A tryptophan stands out in this site on a putative pre-16S rRNA nuclease from Gammaproteobacteria. It lies in a helix, near strand segments that also belong to the site. The binder was a 64-residue minibinder, and every structure and binding effect described here was computed, not measured.

Target sequence: MRTFTYLAFDFGTQKMGVAIGRQYLRQAQAVEDIRCPGQKPDWTRIDQLLEDWEANALVVGLPINMDGSDNTVTKMARKFGDQLRGRYNLPVHMVDERLTSRAARHALQDAGVASARIRRRGVDKYAACEILQTYLNQLDKP

Starting binder: NPEPFDNRFQFFPLDRAMKRYKRAGASREEALAKALAEFSDEERRFIEANPEQIELVMDEVMSA

Here is the predicted structure of the unmutated complex.
């Protein structure tokens, strides 16, 4: 049996962060940020990334409000997950973003640490890493 | 802890490089040596400091 190779997304309407990881390595790795002109996924680039990395499963962050309610972006992230599933016929796992290390990083930014650049241009891929790492950490037990 | 998700401190690039050399016919030790030659000195030092992870990658990539 082959281990999974996950391509993971920090979904956004203007841009998405992308990460990759092999299941057996239990490590997320940053890949790139991709732009979404017209608020549409760049399917050509996603095709290339899946092929280049030989990914066989997908992970999408689900940006639920902290109180557990959906917002507009939550609904669009669910739609993106459905589009991935329909287009590629691969497993797609949604990850509750409240479970990620992002909350801890936001607290450090409030403390004035130089990590403020985490959410600047070119850094969404690290949010995708946090999403994927959260998913990989959940796979420890059968 | 080091900065999480720093690509210089990851093992998937070793997995990918060794897979390419395996597909080209390299033996286990040959694939490792050729893959390591692709990394910068800093990346190579990190990889070589973690022999347990090297063995994990070699076992996964080179298994039948």
């Amino acid at each position: 049996m082959r281990t999974f190779t996950y391509l993971a997304f920090d979904f956004g309407t203007q841009k998405m962060g992308v990460a990759i990881g092999r299941q057996y390595l239990r490590q997320a790795q940053a890949v790139e940020d991709i732009r979404c002109p017209g608020q549409k996924p760049d399917w050509t680039r996603i095709d290339q990334l899946l092929e280049d990395w030989e990914a066989n499963a997908l992970v999408v962050g689900l940006p639920i409000n902290m109180d557990g309610s959906d917002n507009t972006v939550t609904k669009m992230a669910r739609k993106f997950g459905d589009q991935l599933r329909g287009r590629y016929n691969l497993p797609v796992h949604m990850v509750d973003e409240r479970l990620t290390s992002r909350a801890a990083r936001h607290a450090l930014q409030d403390a004035g640490v130089a990590s403020a650049r985490i959410r600047r241009r070119g850094v969404d891929k690290y949010a995708a890493c946090e999403i994927l790492q959260t998913y990989l950490n959940q796979l420890d037990k059968p | 802890n080091p900065e999480p998700f720093d690509n210089r401190f990851q093992f998937f690039p070793l997995d990918r490089a060794m897979k390419r050399y395996k597909r080209a016919g390299a033996s286990r030790e040959e694939a490792l040596a050729k893959a390591l030659a692709e990394f910068s000195d800093e990346e190579r030092r990190f990889i070589e400091a973690n022999p347990e992870q090297i063995e994990l990658v070699m076992d996964e990539v080179m298994s039948a």

At the start, the binder's N-terminal loop lay along the target's Ala28 and Gln29. Its first helix faced the target's Trp53, Arg22, Tyr24 and Leu25, and its fourth helix also reached Tyr24. Each variant was compared with the baseline, meaning the best design up to that point.

With Q10N, F12I and R16H, the predicted interaction with the target benefited. In the binder's first helix, Phe12 had touched the target's Thr5, Ile20, Gly21, Arg22, Leu25 and Trp53. The smaller Ile12 kept Ile20 and Trp53 and turned toward Gln27, Ala28 and Gln29, perhaps fitting closer against the strand. The binder's His16 stayed on Trp53 without the arginine's hydrogen bond to the target's Asp52 backbone, while loop residue Asn10 traded contacts with Ala28 and Gln29 for Gln27. No mutation could be credited alone, and all three were carried forward.

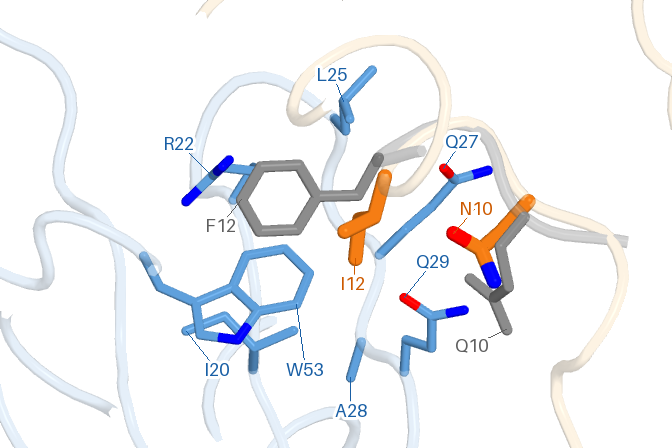
F12I and Q10N near the target's Ile20, Gln27, Ala28, Gln29 and Trp53, with old side chains gray, new ones orange and target residues blue. In every panel, a dashed line is a polar contact in that particular model; the discussion ignores those that don't recur across predictions.

Introducing F46A increased the binder's predicted affinity. This third-helix position had no lasting contact with the target before or after. The pose shifted, however, and the binder's loop gained hydrogen bonds: Arg8 to the target's Arg26 backbone, the Phe9 backbone to Gln27, and Asn10 to the Ala28 backbone. Removing the bulky ring may have let the binder settle differently, an indirect effect. Ala46 joined the baseline.

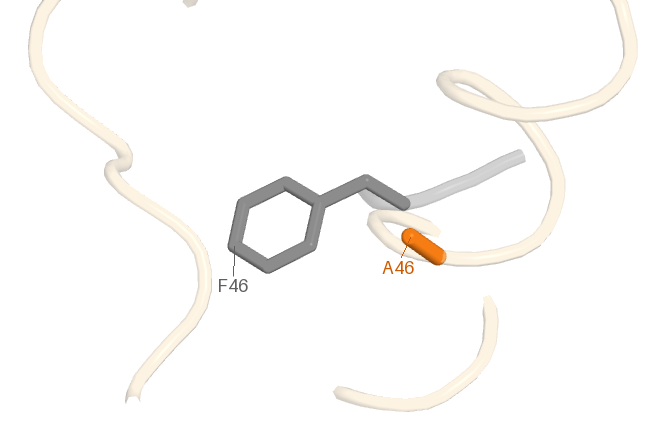
F46A, with no target residue close enough to be drawn.

F5M, D6N and I12L together left a far weaker binder in the prediction. In the loop, Met5 lost the phenylalanine's contacts with the target's Glu130 and Gln133, and Asn6 lost the aspartate's glancing ones. Leu12 reached the target's Gly21 and Leu25 but gave up Gln27 and Trp53, so the different branching may have mattered. The binder's Arg8 also lost its bond to the target's Arg26, and a new salt bridge from binder Lys19 to target Glu54 did not compensate.

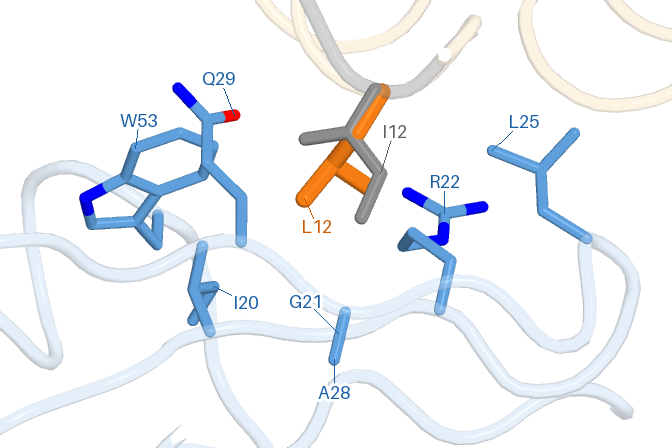
I12L among the target's Ile20, Gly21, Arg22, Leu25, Ala28, Gln29 and Trp53.

F11M was computed to be unfavorable for binding. Like the phenylalanine, Met11 in the first helix rested on the target's Leu25 and hydrogen-bonded to Gln27 through its backbone, but the binder's Arg8 let go of the target's Arg26. A rigid ring may steady the adjoining loop better than a flexible methionine.

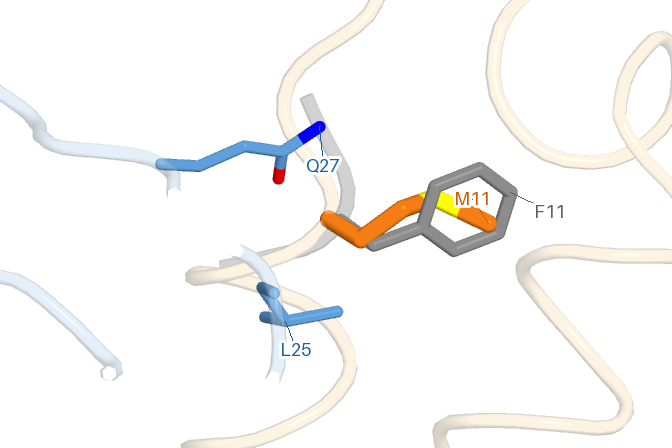
F11M beside the target's Leu25 and Gln27.

When D15K was introduced, predicted binding declined sharply. The binder's Asp15, in the first helix, had formed a salt bridge with the target's Arg22 and a hydrogen bond with Tyr24. With lysine there, no reliable bound arrangement emerged. Losing the carboxylate and putting a positive charge beside the arginine is the likely explanation.

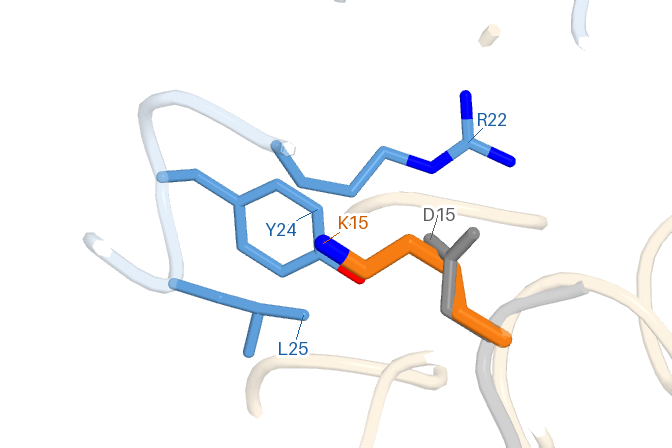
D15K laid onto the earlier pose, near the target's Arg22, Tyr24 and Leu25.

In terms of predicted binding, R8Y, D15L and E60W were a large step backward. The complex could not be modelled with confidence, so only the old contacts offer clues. The binder's Arg8 had bonded to the backbone of the target's Leu25 and Arg26, Asp15 had paired with Arg22, and Glu60 had lain against Tyr24. Leucine cannot form a salt bridge, but the damage could not be assigned to one mutation.

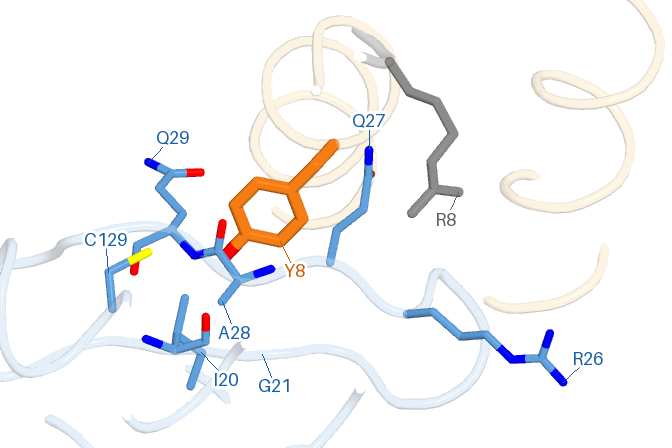
R8Y laid onto the earlier pose, near the target's Arg26, Gln27, Ala28, Gln29 and Cys129.

With P2L, R8Q and P13V, the modelled interaction suffered badly, again with no dependable placement. The binder's Pro2 had made no persistent contact, whereas Arg8 had held the target's backbone and Pro13 had leaned on its Gln29. Glutamine is shorter than arginine and uncharged, and replacing prolines frees the backbone, so either change could have loosened this region.

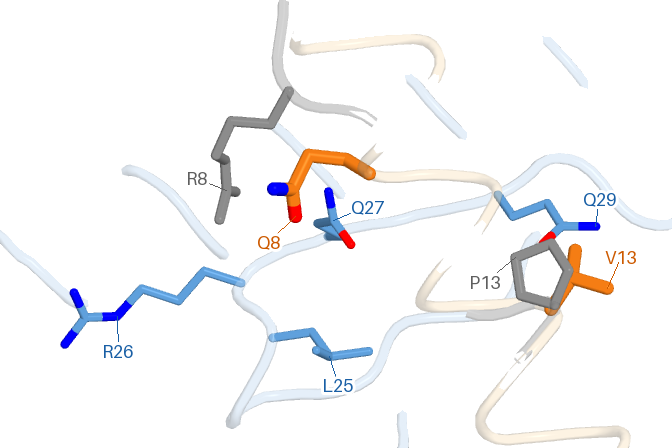
R8Q and P13V laid onto the earlier pose, near the target's Leu25, Arg26, Gln27 and Gln29.

Introducing E3H decreased predicted affinity. The binder's Glu3, in the loop, had no regular partner, and His3 found one in the target's Tyr126. Meanwhile, the bond from binder Arg8 to target Arg26 disappeared. The new contact may have drawn the loop away from a more useful position.

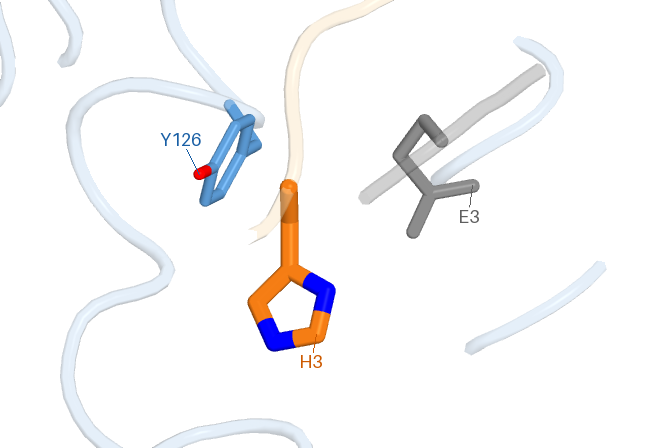
E3H beside the target's Tyr126, with the old binder laid onto the new pose.

E3A, P13V and E60V made the binder much weaker, as computed. Position 3 remained out of contact, Val60 still touched the target's Tyr24, and Val13 lost the proline's contact with the target's Gln29. The pose moved, and the binder's Arg8, Phe9 and Asn10 lost their bonds to the target's Arg26, Gln27 and Ala28. That probably outweighed the gains, which included a bond from binder His16 to the target's Asp52 backbone.

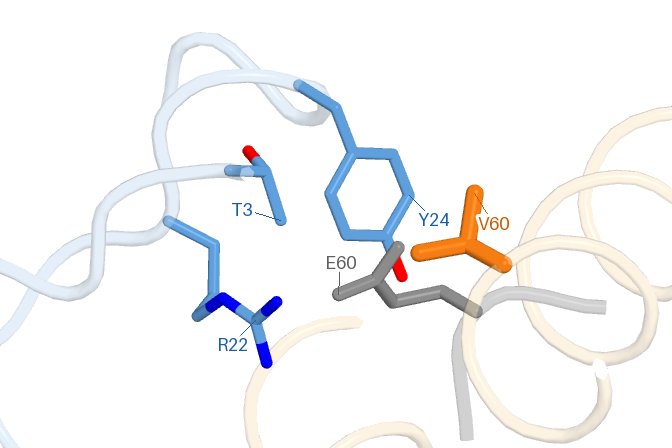
E60V near the target's Thr3, Arg22 and Tyr24.

The combination of E3F, D6N and F11M was predicted to be unfavorable. The binder's Phe3 found no partner, Asn6 only brushed the target's Gln29 and Cys129, and Met11 kept the contacts with Leu25 and Gln27. The pose shifted at the expense of the bonds from binder Arg8 and Phe9 to target Arg26 and Gln27, which partly echoed F11M alone.

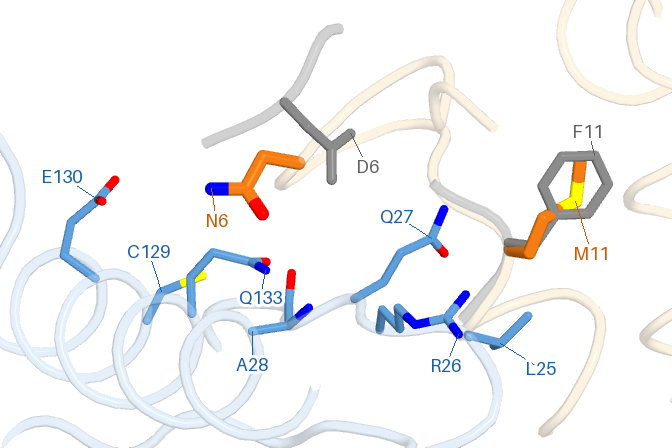
F11M and D6N near the target's Leu25, Arg26, Gln27, Ala28, Cys129, Glu130 and Gln133.

When R23K was introduced, predicted binding held about steady. Lys23, in the binder's first helix, preserved the arginine's salt bridge to the target's Glu54, suggesting that either positive side chain could serve. The baseline kept Arg23.

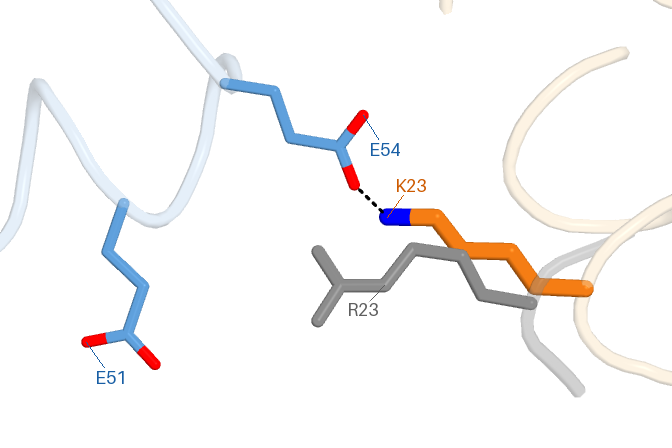
R23K near the target's Glu51 and Glu54.

E3F alone was neither a clear gain nor a loss in computed binding. Neither glutamate nor phenylalanine engaged the target consistently from this loop position, so the ring apparently had little to offer. It was not adopted.

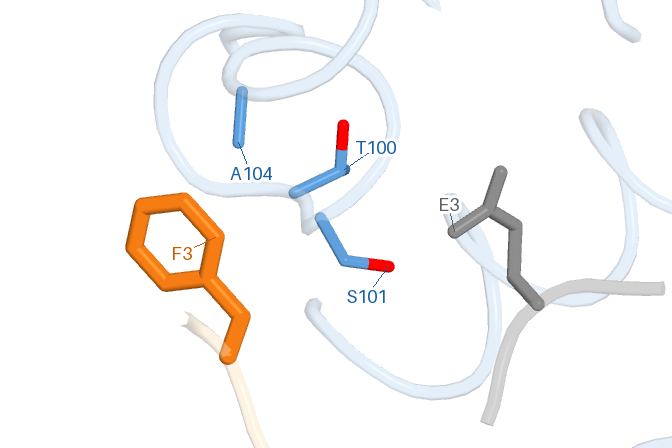
E3F near the target's Thr100, Ser101 and Ala104, with the old binder laid onto the new pose.

With F9L, F11N and D15Q, the predicted interaction suffered severely, and no trustworthy pose remained. The binder's Phe9 and Phe11 had both bonded to the target's Gln27 through their backbones, and Phe11 had covered Leu25. Asparagine is a poor match for a leucine surface, and Gln15 lacks the charge to pair with the target's Arg22. Either could have contributed.

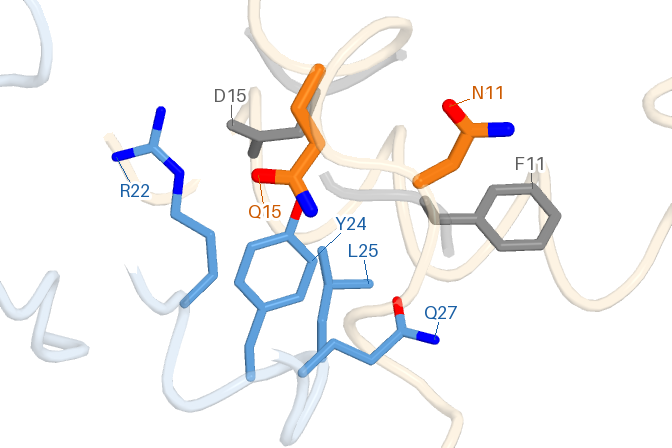
D15Q and F11N laid onto the earlier pose, near the target's Arg22, Tyr24, Leu25 and Gln27.

Introducing K19R, E29D and E60Y increased predicted affinity. In the binder's first helix, Arg19 was still near the like charge of the target's Arg22, but it now lay against that residue and formed a salt bridge to Glu54. In the fourth helix, Tyr60 kept the glutamate's contact with the target's Tyr24 and extended to Met1 and Thr3, as a broad ring can. The binder's position 29, in the second helix, stayed off the interface. Arg19 and Tyr60 are both plausible contributors, though neither was tested alone. All three mutations entered the baseline.

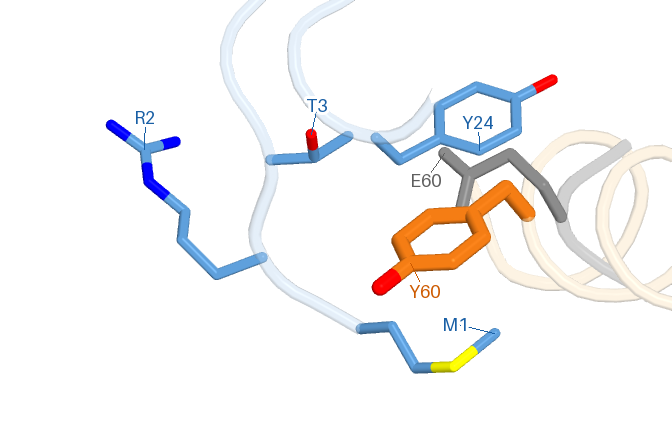
E60Y beside the target's Met1, Arg2, Thr3 and Tyr24.

E3K, D15Y and D59N left a far weaker predicted binder that could not be placed with any certainty. The binder's Glu3 and Asp59 had only grazed the target's Ser101 and Met1, respectively. The loss of Asp15's links to the target's Arg22 and Tyr24 is therefore the main suspect, consistent with the other replacements there.

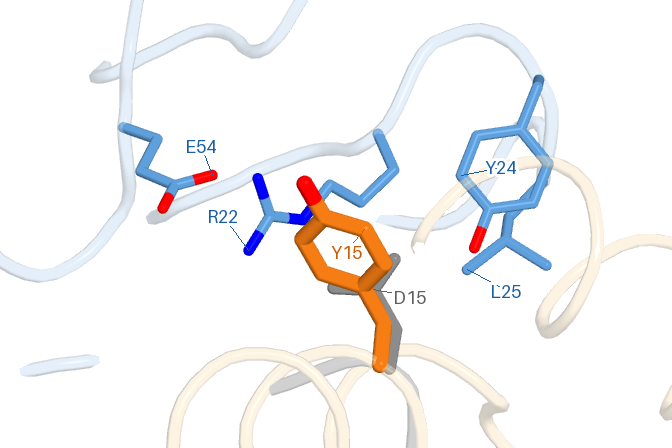
D15Y laid onto the earlier pose, near the target's Arg22, Tyr24, Leu25 and Glu54.

Q53L, Y60W and S63F, all in the fourth helix, were unfavorable for modelled binding. Trp60 added the target's Arg2 to the tyrosine's contacts, Leu53 lost a faint contact with the target's Leu25, and Phe63, like the serine, only skimmed Met1. Farther away, the binder's Arg8 lost its hold on the target's Leu25, Arg26 and Gln27. Extra bulk on this helix may have disturbed the seating of the loop.

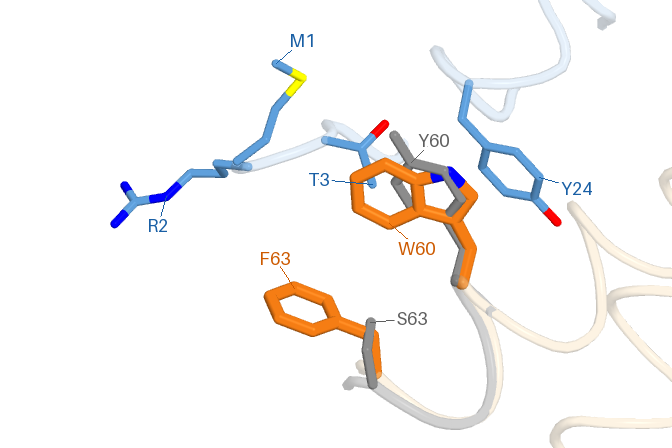
Y60W and S63F near the target's Met1, Arg2, Thr3 and Tyr24.

When R8L, F11Q and D59Y were introduced, predicted binding declined steeply. The binder's Leu8, whose side chain cannot donate hydrogen bonds, lost the arginine's contacts with the target's Leu25, Arg26 and Gln27. Gln11 retained the phenylalanine's partners but offered Leu25 a more polar surface. Tyr59 made firmer contact with the target's Met1, which was evidently not enough.

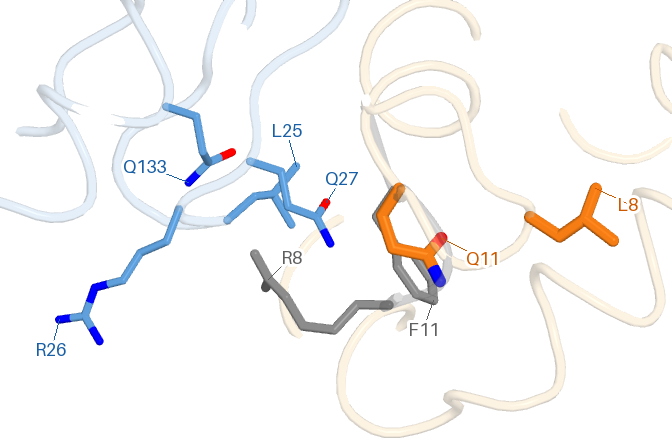
F11Q and R8L near the target's Leu25, Arg26, Gln27 and Gln133.

The best design overall carried Q10N, F12I, R16H, K19R, E29D, F46A and E60Y. It was predicted to bind far better than the starting design, with a confidently modelled interface.

Final binder: NPEPFDNRFNFIPLDHAMRRYKRAGASRDEALAKALAEFSDEERRAIEANPEQIELVMDYVMSA

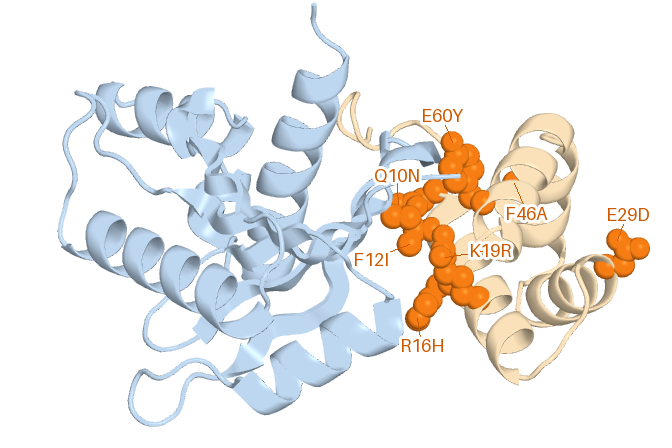
The final complex, with the target pale blue, the binder pale orange and side chains that differ from the start shown as orange spheres.

For this target, the predictions favor an aspartate at binder position 15, pairing with the target's Arg22 and hydrogen-bonding to Tyr24. Every variant that replaced it lost a reliable pose, although only lysine was tried alone. They also favor a loop hydrogen-bonded along the target's Leu25 to Ala28, using binder Arg8, Asn10 and the backbones of residues 9 and 11. Arg8's bond to the target's Arg26 vanished repeatedly in weaker variants, even when the mutations lay elsewhere.

Around that core, the favored binder has phenylalanine at 11 over the target's Leu25, isoleucine at 12 and histidine at 16 against Trp53, and proline at 13 on Gln29. Positive side chains at 19 and 23 face the target's Glu54, and tyrosine at 60 covers Met1, Thr3 and Tyr24. Several of these preferences rest on combined mutations, whereas the benefit of alanine at 46, away from the interface, was seen in isolation. The predictions argue against a positive or neutral residue at 15, methionine at 11, and added peripheral contacts that come at the cost of the loop's hydrogen bonds.